Q: Which surface does this nanobody cover on its target, a nuclear transport factor 2 family protein from Actinomadura?

The target is: MTADNKSIVQRALAELLQTGSVDALEPLLSDDFLHHRPDSTSKTKAEWLAAVQSALTPLAGMQVEIEHLLADGDHVVMHSRRRLPDGGPETAVIDIWRIDGGLIAECWETIEPAAQAAANLTWWEPVR

The starting binder is: EVQLVESGGGLVQAGGSLRLSCVASGIKRFNGLLAWYRQPPGNERDWVATILAEWTAYADSVKGRFTVSRDNAKNTLYLQMNSLEPEDTATYYCWDRNYNIWGQGTLVTVSS

Predicted complex (target, then binder):
């Protein structure tokens, strides 16, 4: 149900943050899991888990704050802020997760670094 | 600087209840992954409960008796402890994963 779907997504994030390993994340994903980026690229389960594992080292100490967590039907939307310590880079992240049969089946992720946010407000303006 | 301060510990009879508080200072938001740990006398620090957003998890030894919660407006993490047993005697610590900091601890003694 909707509350159960929120729990699966929060558990996935909490386990990753606590352990620093994708081992607890892997069984929460369906075999045909896909991770989508705004540039129309996608990663399979194996490709995405490898990318996450590789990122855990440079993201060591990453602070995560959940701003909003919403659910409707089989989709969960997580709005978070992520920041590296000691005045490091900060970004807003929107993740939309689709749950199927109690497993995470898809994710659409948008990342907007704080340093780019003002420039992005005029994305429609031509470059001179 | 970020600091965590626990309070609410004390002496209580078995079967009783206590509510622990952990107040954070030096931060604007207290909405990351937070946890309670406890250290029984002469033993290692053991995990008790974790909270992230609406998700909570508990050690088997405290399930059904302890409840972790958070008040974002007060930057405070709580641990409601009910049906206390002598084995719950420990110094209780809060931990903020984002800053990797611990409070100084609050002692809970459960007498028979």
């Amino acid at each position: 149900m909707t509350a159960d779907n929120k729990s699966i997504v929060q558990r996935a994030l909490a386990e990753l943050l606590q352990t620093g390993s994708v081992d607890a994340l892997e069984p929460l994903l369906s075999d045909d899991f896909l991770h989508h980026r705004p540039d129309s690229t996608s990663k399979t389960k194996a490709e995405w888990l490898a990318a996450v594992q590789s990122a855990l080292t440079p993201l060591a100490g990453m602070q995560v704050e959940i701003e909003h967590l919403l659910a409707d039907g089989d989709h969960v939307v997580m709005h978070s802020r992520r920041r590296l310590p000691d005045g490091g880079p900060e970004t807003a992240v929107i993740d939309i997760w689709r749950i199927d049969g109690g497993l995470i089946a898809e994710c659409w992720e948008t990342i907007e670094p704080a340093a780019q946010a003002a420039a992005n407000l005029t994305w429609w303006e031509p470059v001179r | 600087e970020v600091q965590l301060v626990e309070s609410g510990g004390g002496l209580v009879q078995a079967g009783g209840s206590l509510r622990l508080s952990c107040v954070a200072s030096g931060i604007k938001r207290f909405n990351g992954l937070l946890a309670w740990y406890r250290q029984p006398p002469g033993n290692e620090r053991d995990w008790v409960a974790t909270i992230l957003a609406e998700w909570t998890a508990y050690a088997d030894s405290v399930k059904g008796r302890f409840t972790v919660s958070r008040d974002n407006a007060k930057n405070t993490l709580y641990l409601q402890m009910n049906s206390l047993e002598p084995e719950d005697t420990a110094t209780y610590y809060c931990w903020d994963r984002n800053y990797n900091i611990w409070g100084q601890g609050t002692l809970v003694t459960v007498s028979s």

A: It covers a helix from target Lys6 to Gln18, plus a loop and strand from Gly61 to Leu69. All structures and outcomes here are computed, so experiments might show something different. Numbering runs sequentially along each chain, without an antibody scheme. Every change is made in the binder, on the best design so far, called the template.

Q: Leu52 in CDR2 rests against target Leu13, Ala14 and Ile66. How does Leu52→Val affect the thermodynamic favourability of binding?

A: It is predicted to drop sharply, and no reliable pose emerges. Valine may be too short to fill this hydrophobic patch between helix and strand.

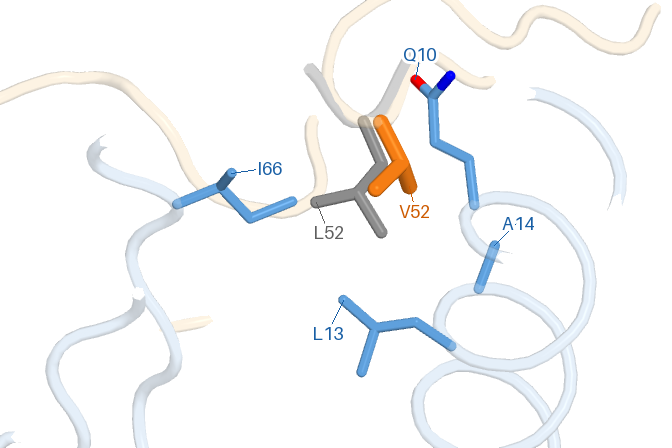
Leu52→Val is shown with the old side chain gray, the new one orange, and target Gln10, Leu13, Ala14 and Ile66 blue. Dashes in these pictures mark polar contacts in a single prediction; the text goes by what most predictions agree on, which may be fewer bonds.

Q: Arg29 forms a salt bridge with target Glu67, and Glu54 with target Lys6. True or false: with Arg29→Asp and Glu54→Asp, the binder no longer binds as well as the template.

A: True, predicted binding is weaker. Both bridges disappear, along with binder Asn31's hydrogen bonds to target Ile66, and Asp29 sits beside the similarly charged target Glu65. Poorer charge pairing is a likely cause, though neither change is isolated.

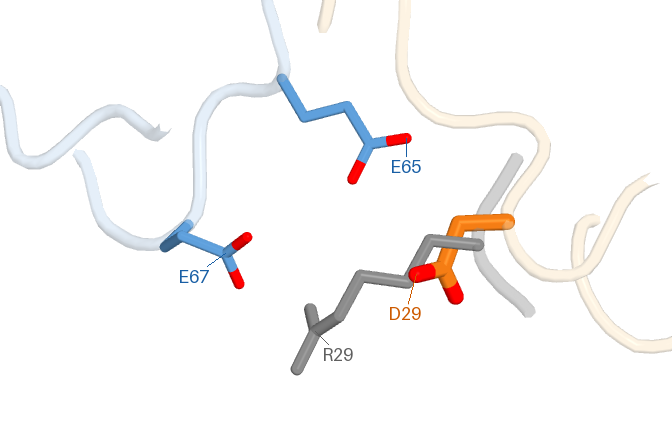
Arg29→Asp is shown beside target Glu65 and Glu67.

Q: Asn98 in CDR3 hydrogen-bonds to target Gln63 and Val64. Does the Asn98→Ser variant gain or lose affinity?

A: It loses predicted affinity. Serine keeps the same contacts, so these do not explain the loss, although a backbone hydrogen bond between binder Asn31 and target Ile66 goes.

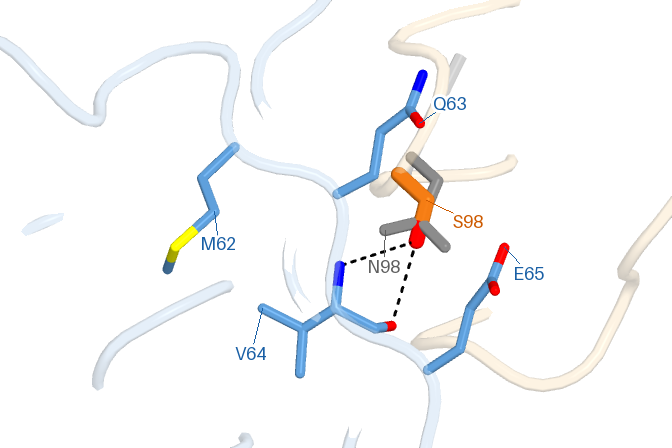
Asn98→Ser is shown with target Met62 through Glu65.

Q: Gly32 only grazes target Val64, while Leu52 occupies the hydrophobic patch. What do Gly32→Leu and Leu52→Ile do to the favourability of binding?

A: It falls steeply in the prediction, leaving the binder's placement uncertain. Leucine may crowd the target strand, or isoleucine's earlier branching may fit the patch poorly.

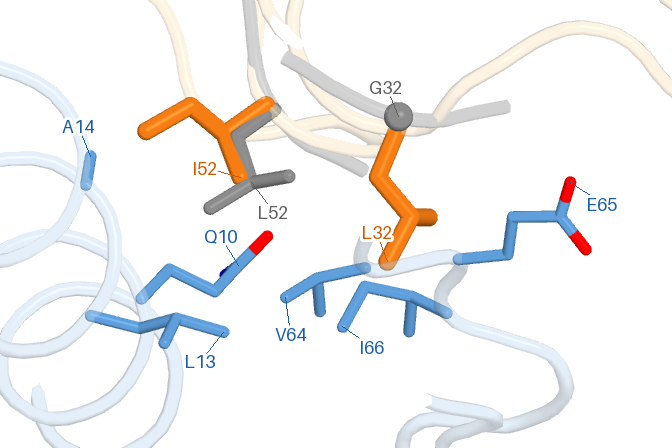
Gly32→Leu and Leu52→Ile are overlaid on the template's pose, near target Leu13, Ala14, Val64 and Ile66.

Q: Asn31 touches target Glu65 and hydrogen-bonds to Ile66, and Leu33 meets target Ala14, Leu17 and Gln18. Is it true that Asn31→Asp with Leu33→Phe weakens binding?

A: Yes, modelled binding is far weaker, with no dependable pose. Aspartate could be repelled by the acidic strand, or phenylalanine could be too bulky against the helix.

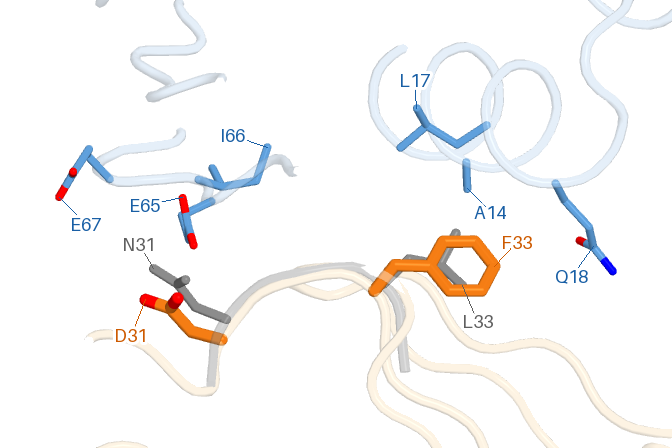
Asn31→Asp and Leu33→Phe appear with target Ala14, Leu17, Gln18 and Glu65 through Glu67.

Q: Tyr99 lies against target Gln63, and Leu52 against the hydrophobic patch. Does Leu52→Asp with Tyr99→Phe gain or lose affinity?

A: It is expected to lose a great deal, and the pose is unresolved. Burying a charge among nonpolar residues is probably costly, though the change at 99 may contribute.

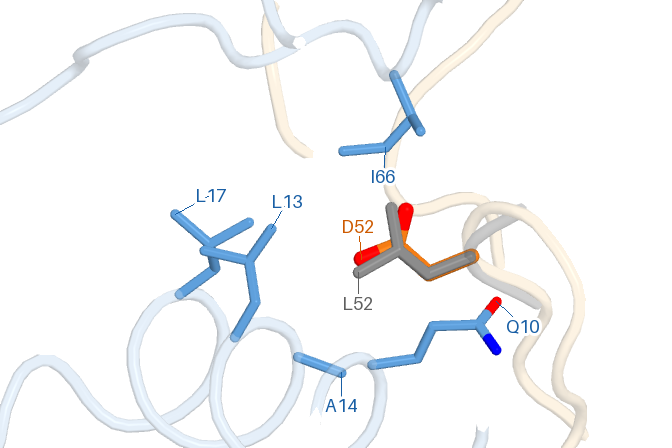
Leu52→Asp is overlaid on the template's pose, near target Leu13, Ala14, Leu17 and Ile66.

Q: Trp55 covers target Gln10, Arg11 and Ala14, and its backbone hydrogen-bonds to Gln10. How does Trp55→Tyr affect the favourability of binding?

A: It goes up in the prediction, and this variant becomes the template. Tyrosine keeps those contacts, while binder Asn31 loses its backbone-to-backbone bond with target Ile66 and binder Leu33 leaves target Gln18. The smaller ring may sit more comfortably on the helix, but the contacts do not explain the gain.

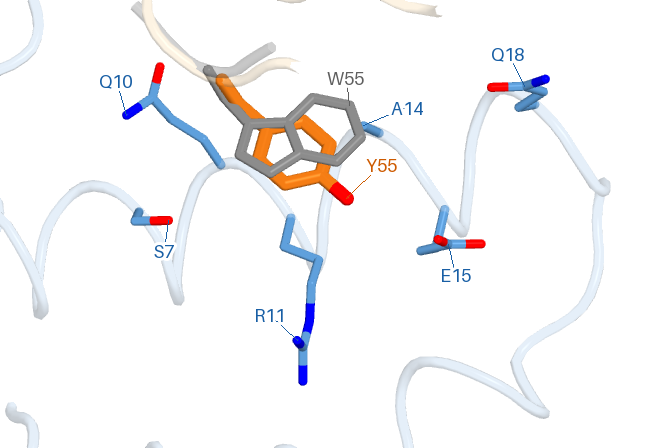
Trp55→Tyr is shown against target Gln10, Arg11 and Ala14.

Q: Arg29 now touches target Glu65, pairs with Glu67 and lies near Arg81, while Tyr99 just brushes target Gln63. True or false: Arg29→Trp with Tyr99→His binds less well than the template.

A: False, it is predicted to bind better, and both changes are carried forward. Trp29 has no lasting target contact, and His99 remains peripheral. Binder Phe30 now meets target Glu67, and binder Asn31 trades packing against target Glu65 for a backbone hydrogen bond to it and contact with Ile66. Relieving repulsion from target Arg81 without adding a negative charge may help, but neither change can take sole credit.

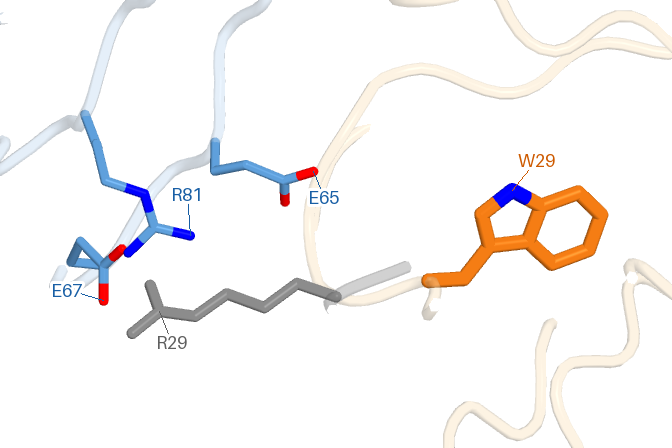
Arg29→Trp is shown with target Glu65, Glu67 and Arg81.

Q: In this template, Asn98 leans on target Gln63 and hydrogen-bonds to Val64 and Glu65. Is affinity gained or lost with Asn98→Gly?

A: Much of the computed affinity is lost. Glycine only skims target Gly61 to Gln63, and new contacts from binder His99 and Leu33 do not compensate. With serine also faring worse, asparagine seems especially suited to holding CDR3 against the strand.

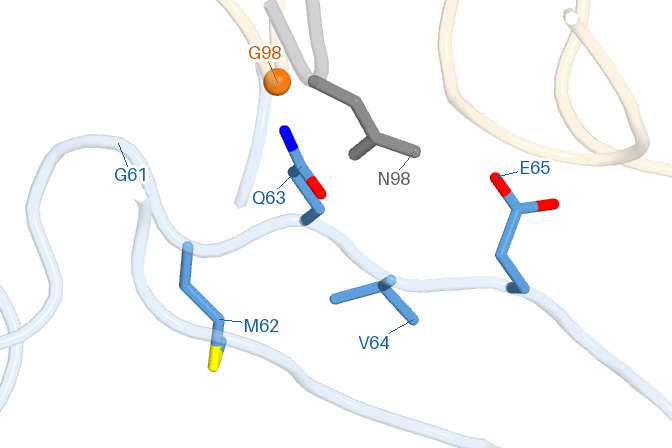
Asn98→Gly is shown alongside target Gly61 through Glu65.

Q: Trp95 lightly touches target Gln18, as His99 does target Gln63. How does favourability respond to Trp95→Val with His99→Lys?

A: It is predicted to fall a long way, and no trustworthy pose remains. Such faint contacts do not explain that; perhaps tryptophan supports the shape of CDR3.

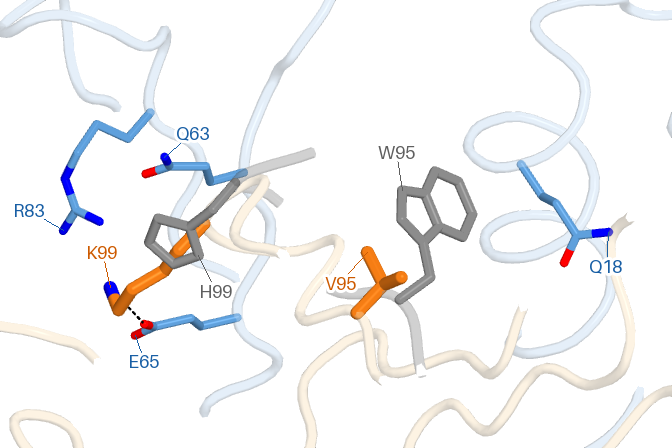
Trp95→Val and His99→Lys appear with target Gln18, Gln63, Glu65 and Arg83.

Q: Leu33 now rests on target Ala14, and Leu52 still fills the hydrophobic patch. True or false: Leu33→Phe with Leu52→Ile falls short of the template.

A: True, predicted binding is much weaker. Phe33 meets target Leu17 and Gln18 instead, binder Trp47 also reaches Gln18, and Ile52 keeps leucine's partners. Shape may matter more than simply making contact, though the two changes cannot be separated.

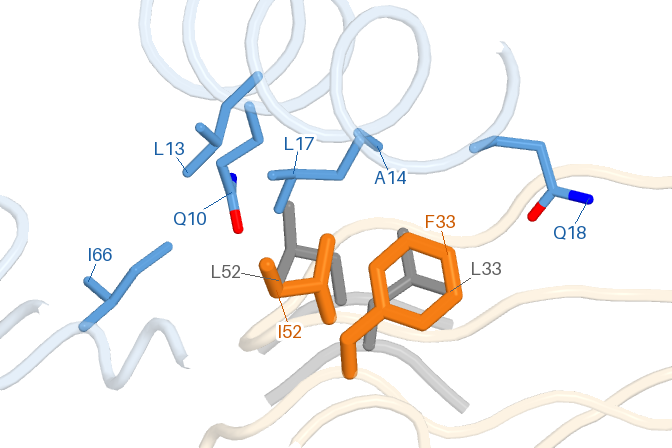
Leu33→Phe and Leu52→Ile appear with target Leu13, Ala14, Leu17, Gln18 and Ile66.

Q: Tyr55 lies across target Gln10, Arg11 and Ala14. Does Tyr55→Ala gain or lose affinity?

A: It loses heavily in the prediction. Alanine keeps the backbone bond and packing with target Gln10 but reaches neither Arg11 nor Ala14. Binder Leu33 and Trp47 gain helix contacts, which apparently cannot replace the ring's broad coverage.

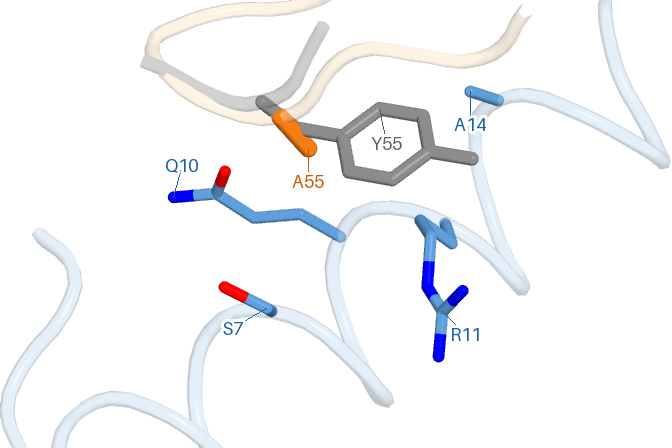
Tyr55→Ala is shown with target Ser7, Gln10, Arg11 and Ala14.

Q: Arg97 touches target Leu17 and hydrogen-bonds to the backbones of Leu17 and Met62, while Tyr55 covers the helix. What happens to favourability with Tyr55→Gly and Arg97→Lys?

A: The computed value drops greatly, without a settled pose. Losing the ring probably hurts, as with alanine, and lysine may be unable to bridge two backbone sites as arginine's forked tip does.

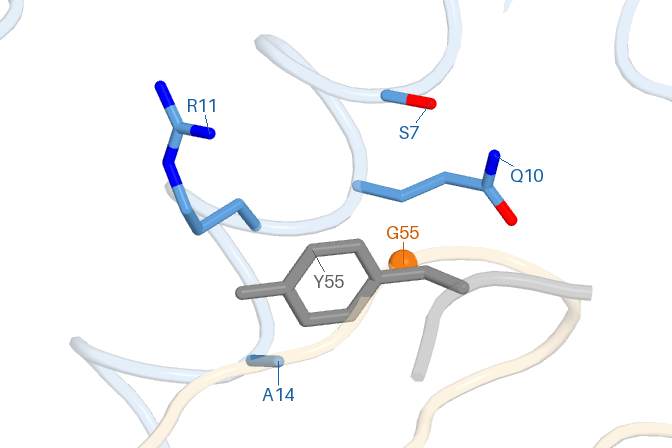
Tyr55→Gly is shown near target Ser7, Gln10, Arg11 and Ala14.

Q: Phe30 lies over target Glu65 and Glu67, and Leu33 against target Ala14. Is it true that Phe30→Asn with Leu33→Pro binds less well?

A: Yes, far less well as modelled. Asn30 hardly reaches those glutamates, and Pro33 only grazes target Val64. Lost packing is the likely cause, and proline may also distort the backbone.

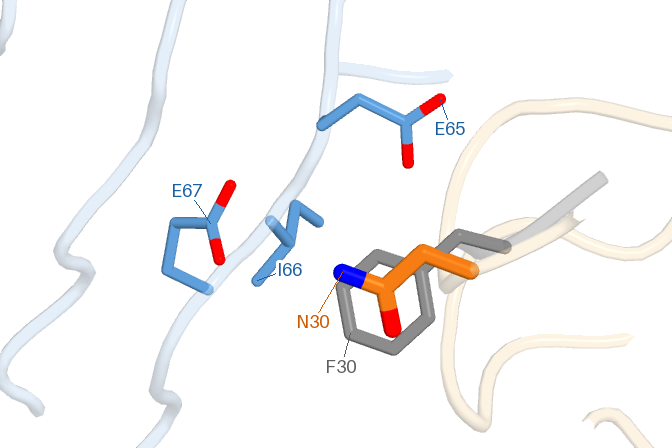
Phe30→Asn is shown beside target Glu65, Ile66 and Glu67.

Q: Gly32's backbone now hydrogen-bonds to target Glu65. Does Gly32→Glu raise or lower affinity?

A: It lowers predicted affinity. The bond gives way to a close approach of two negative charges. Binder Asn31 and Asn98 also lose their bonds to target Glu65, and binder Phe30 leaves target Glu67, suggesting that repulsion or bulk disrupts this network.

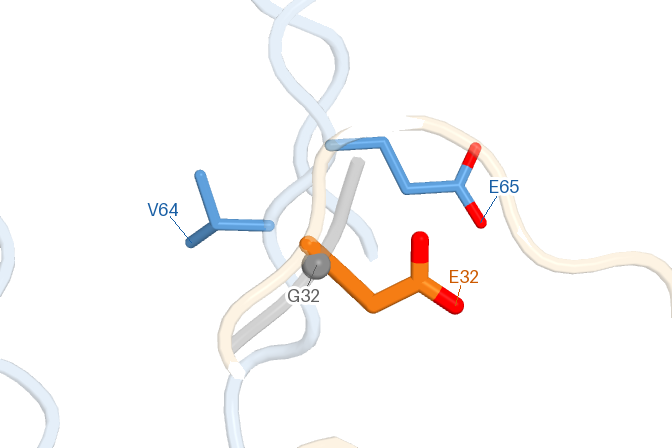
Gly32→Glu is shown next to target Val64 and Glu65.

Q: Glu54's backbone bonds to target Gln10, near Leu52 in the hydrophobic patch. How do Leu52→Asn and Glu54→Gln affect favourability?

A: It is expected to go far down, and the binder cannot be placed with confidence. A polar amide probably suits the patch poorly, and removing the negative charge may weaken attraction to target Lys6.

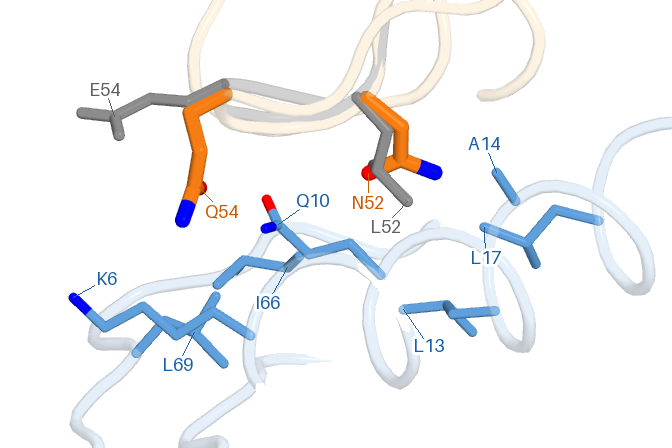
Leu52→Asn and Glu54→Gln are overlaid on the template's pose, near target Lys6, Gln10, Leu13, Ala14 and Ile66.

Q: Asn31 hydrogen-bonds to target Glu65 and Ile66 and rests against the latter, while Ala57 has no steady partner. True or false: Asn31→Arg with Ala57→Gly no longer matches the template's binding strength.

A: False, predicted binding improves, making this the new template. Arg31 keeps both hydrogen bonds and Gly57 stays out of contact, while binder Leu33 gains target Leu17 and binder Trp47 gains target Gln18. A positive charge may suit the acidic strand, although no salt bridge appears, or glycine may let CDR2 settle.

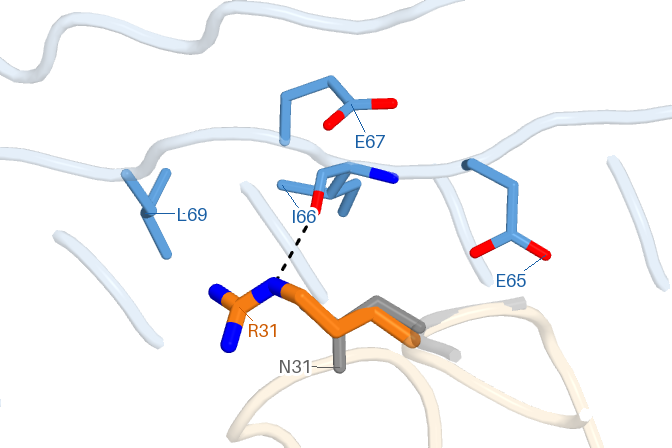
Asn31→Arg is shown with target Glu65, Ile66, Glu67 and Leu69.

Q: Leu52 still contacts target Leu13, Ala14 and Ile66. On this template, does Leu52→Val gain or lose affinity?

A: A large loss is predicted. Valine retains only Ile66, and the pose shifts. Binder Arg31 gains strand contacts, but binder Leu33 leaves target Leu17, and binder Trp47 and Thr50 leave target Gln18. Leucine's extra reach seems necessary to engage helix and strand together.

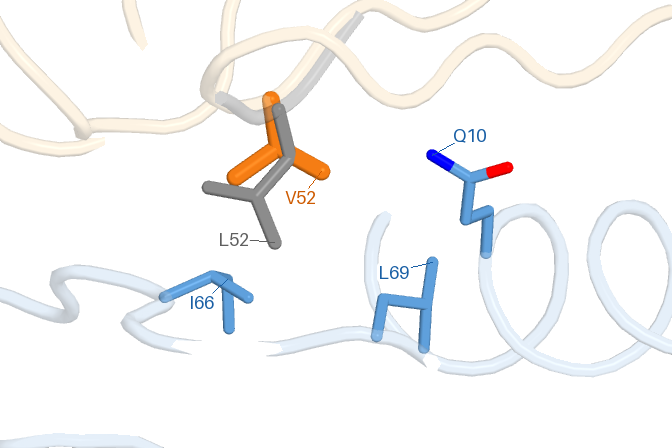
Leu52→Val is shown with the template overlaid on the new pose, near target Gln10, Ile66 and Leu69.

Q: Which design is best overall?

A: The one carrying Arg29→Trp, Asn31→Arg, Trp55→Tyr, Ala57→Gly and Tyr99→His. It is predicted to bind far better than the start, with a confidently modelled interface.

Its sequence is: EVQLVESGGGLVQAGGSLRLSCVASGIKWFRGLLAWYRQPPGNERDWVATILAEYTGYADSVKGRFTVSRDNAKNTLYLQMNSLEPEDTATYYCWDRNHNIWGQGTLVTVSS

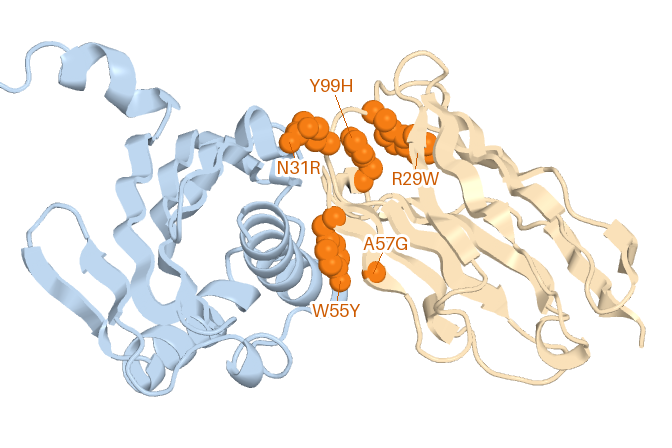
The whole final complex shows the target in pale blue and the binder in pale orange, with side chains that differ from the start as orange spheres.

Q: What does this target want from a binder?

A: The predictions favour leucine at binder position 52, spanning target Leu13, Ala14 and Ile66, and an aromatic ring at 55, preferably tyrosine, across the helix. Binder Leu33 adds nonpolar packing, Glu54 pairs with target Lys6, and binder Tyr37, Trp47, Thr50 and Trp95 surround target Gln18.

Along the acidic strand, they favour binder Asn98 for hydrogen bonds and Gly32 for a close backbone approach. Binder Phe30 supplies packing, Arg31 bonds to the strand, and Arg97 links the target's helix and loop, though support for these comes only from paired changes.

They disfavour shortening Leu52, removing the ring at 55, trimming Asn98 and placing negative charge near target Glu65. Paired changes also suggest avoiding isoleucine or polar side chains at 52, and phenylalanine or proline at 33.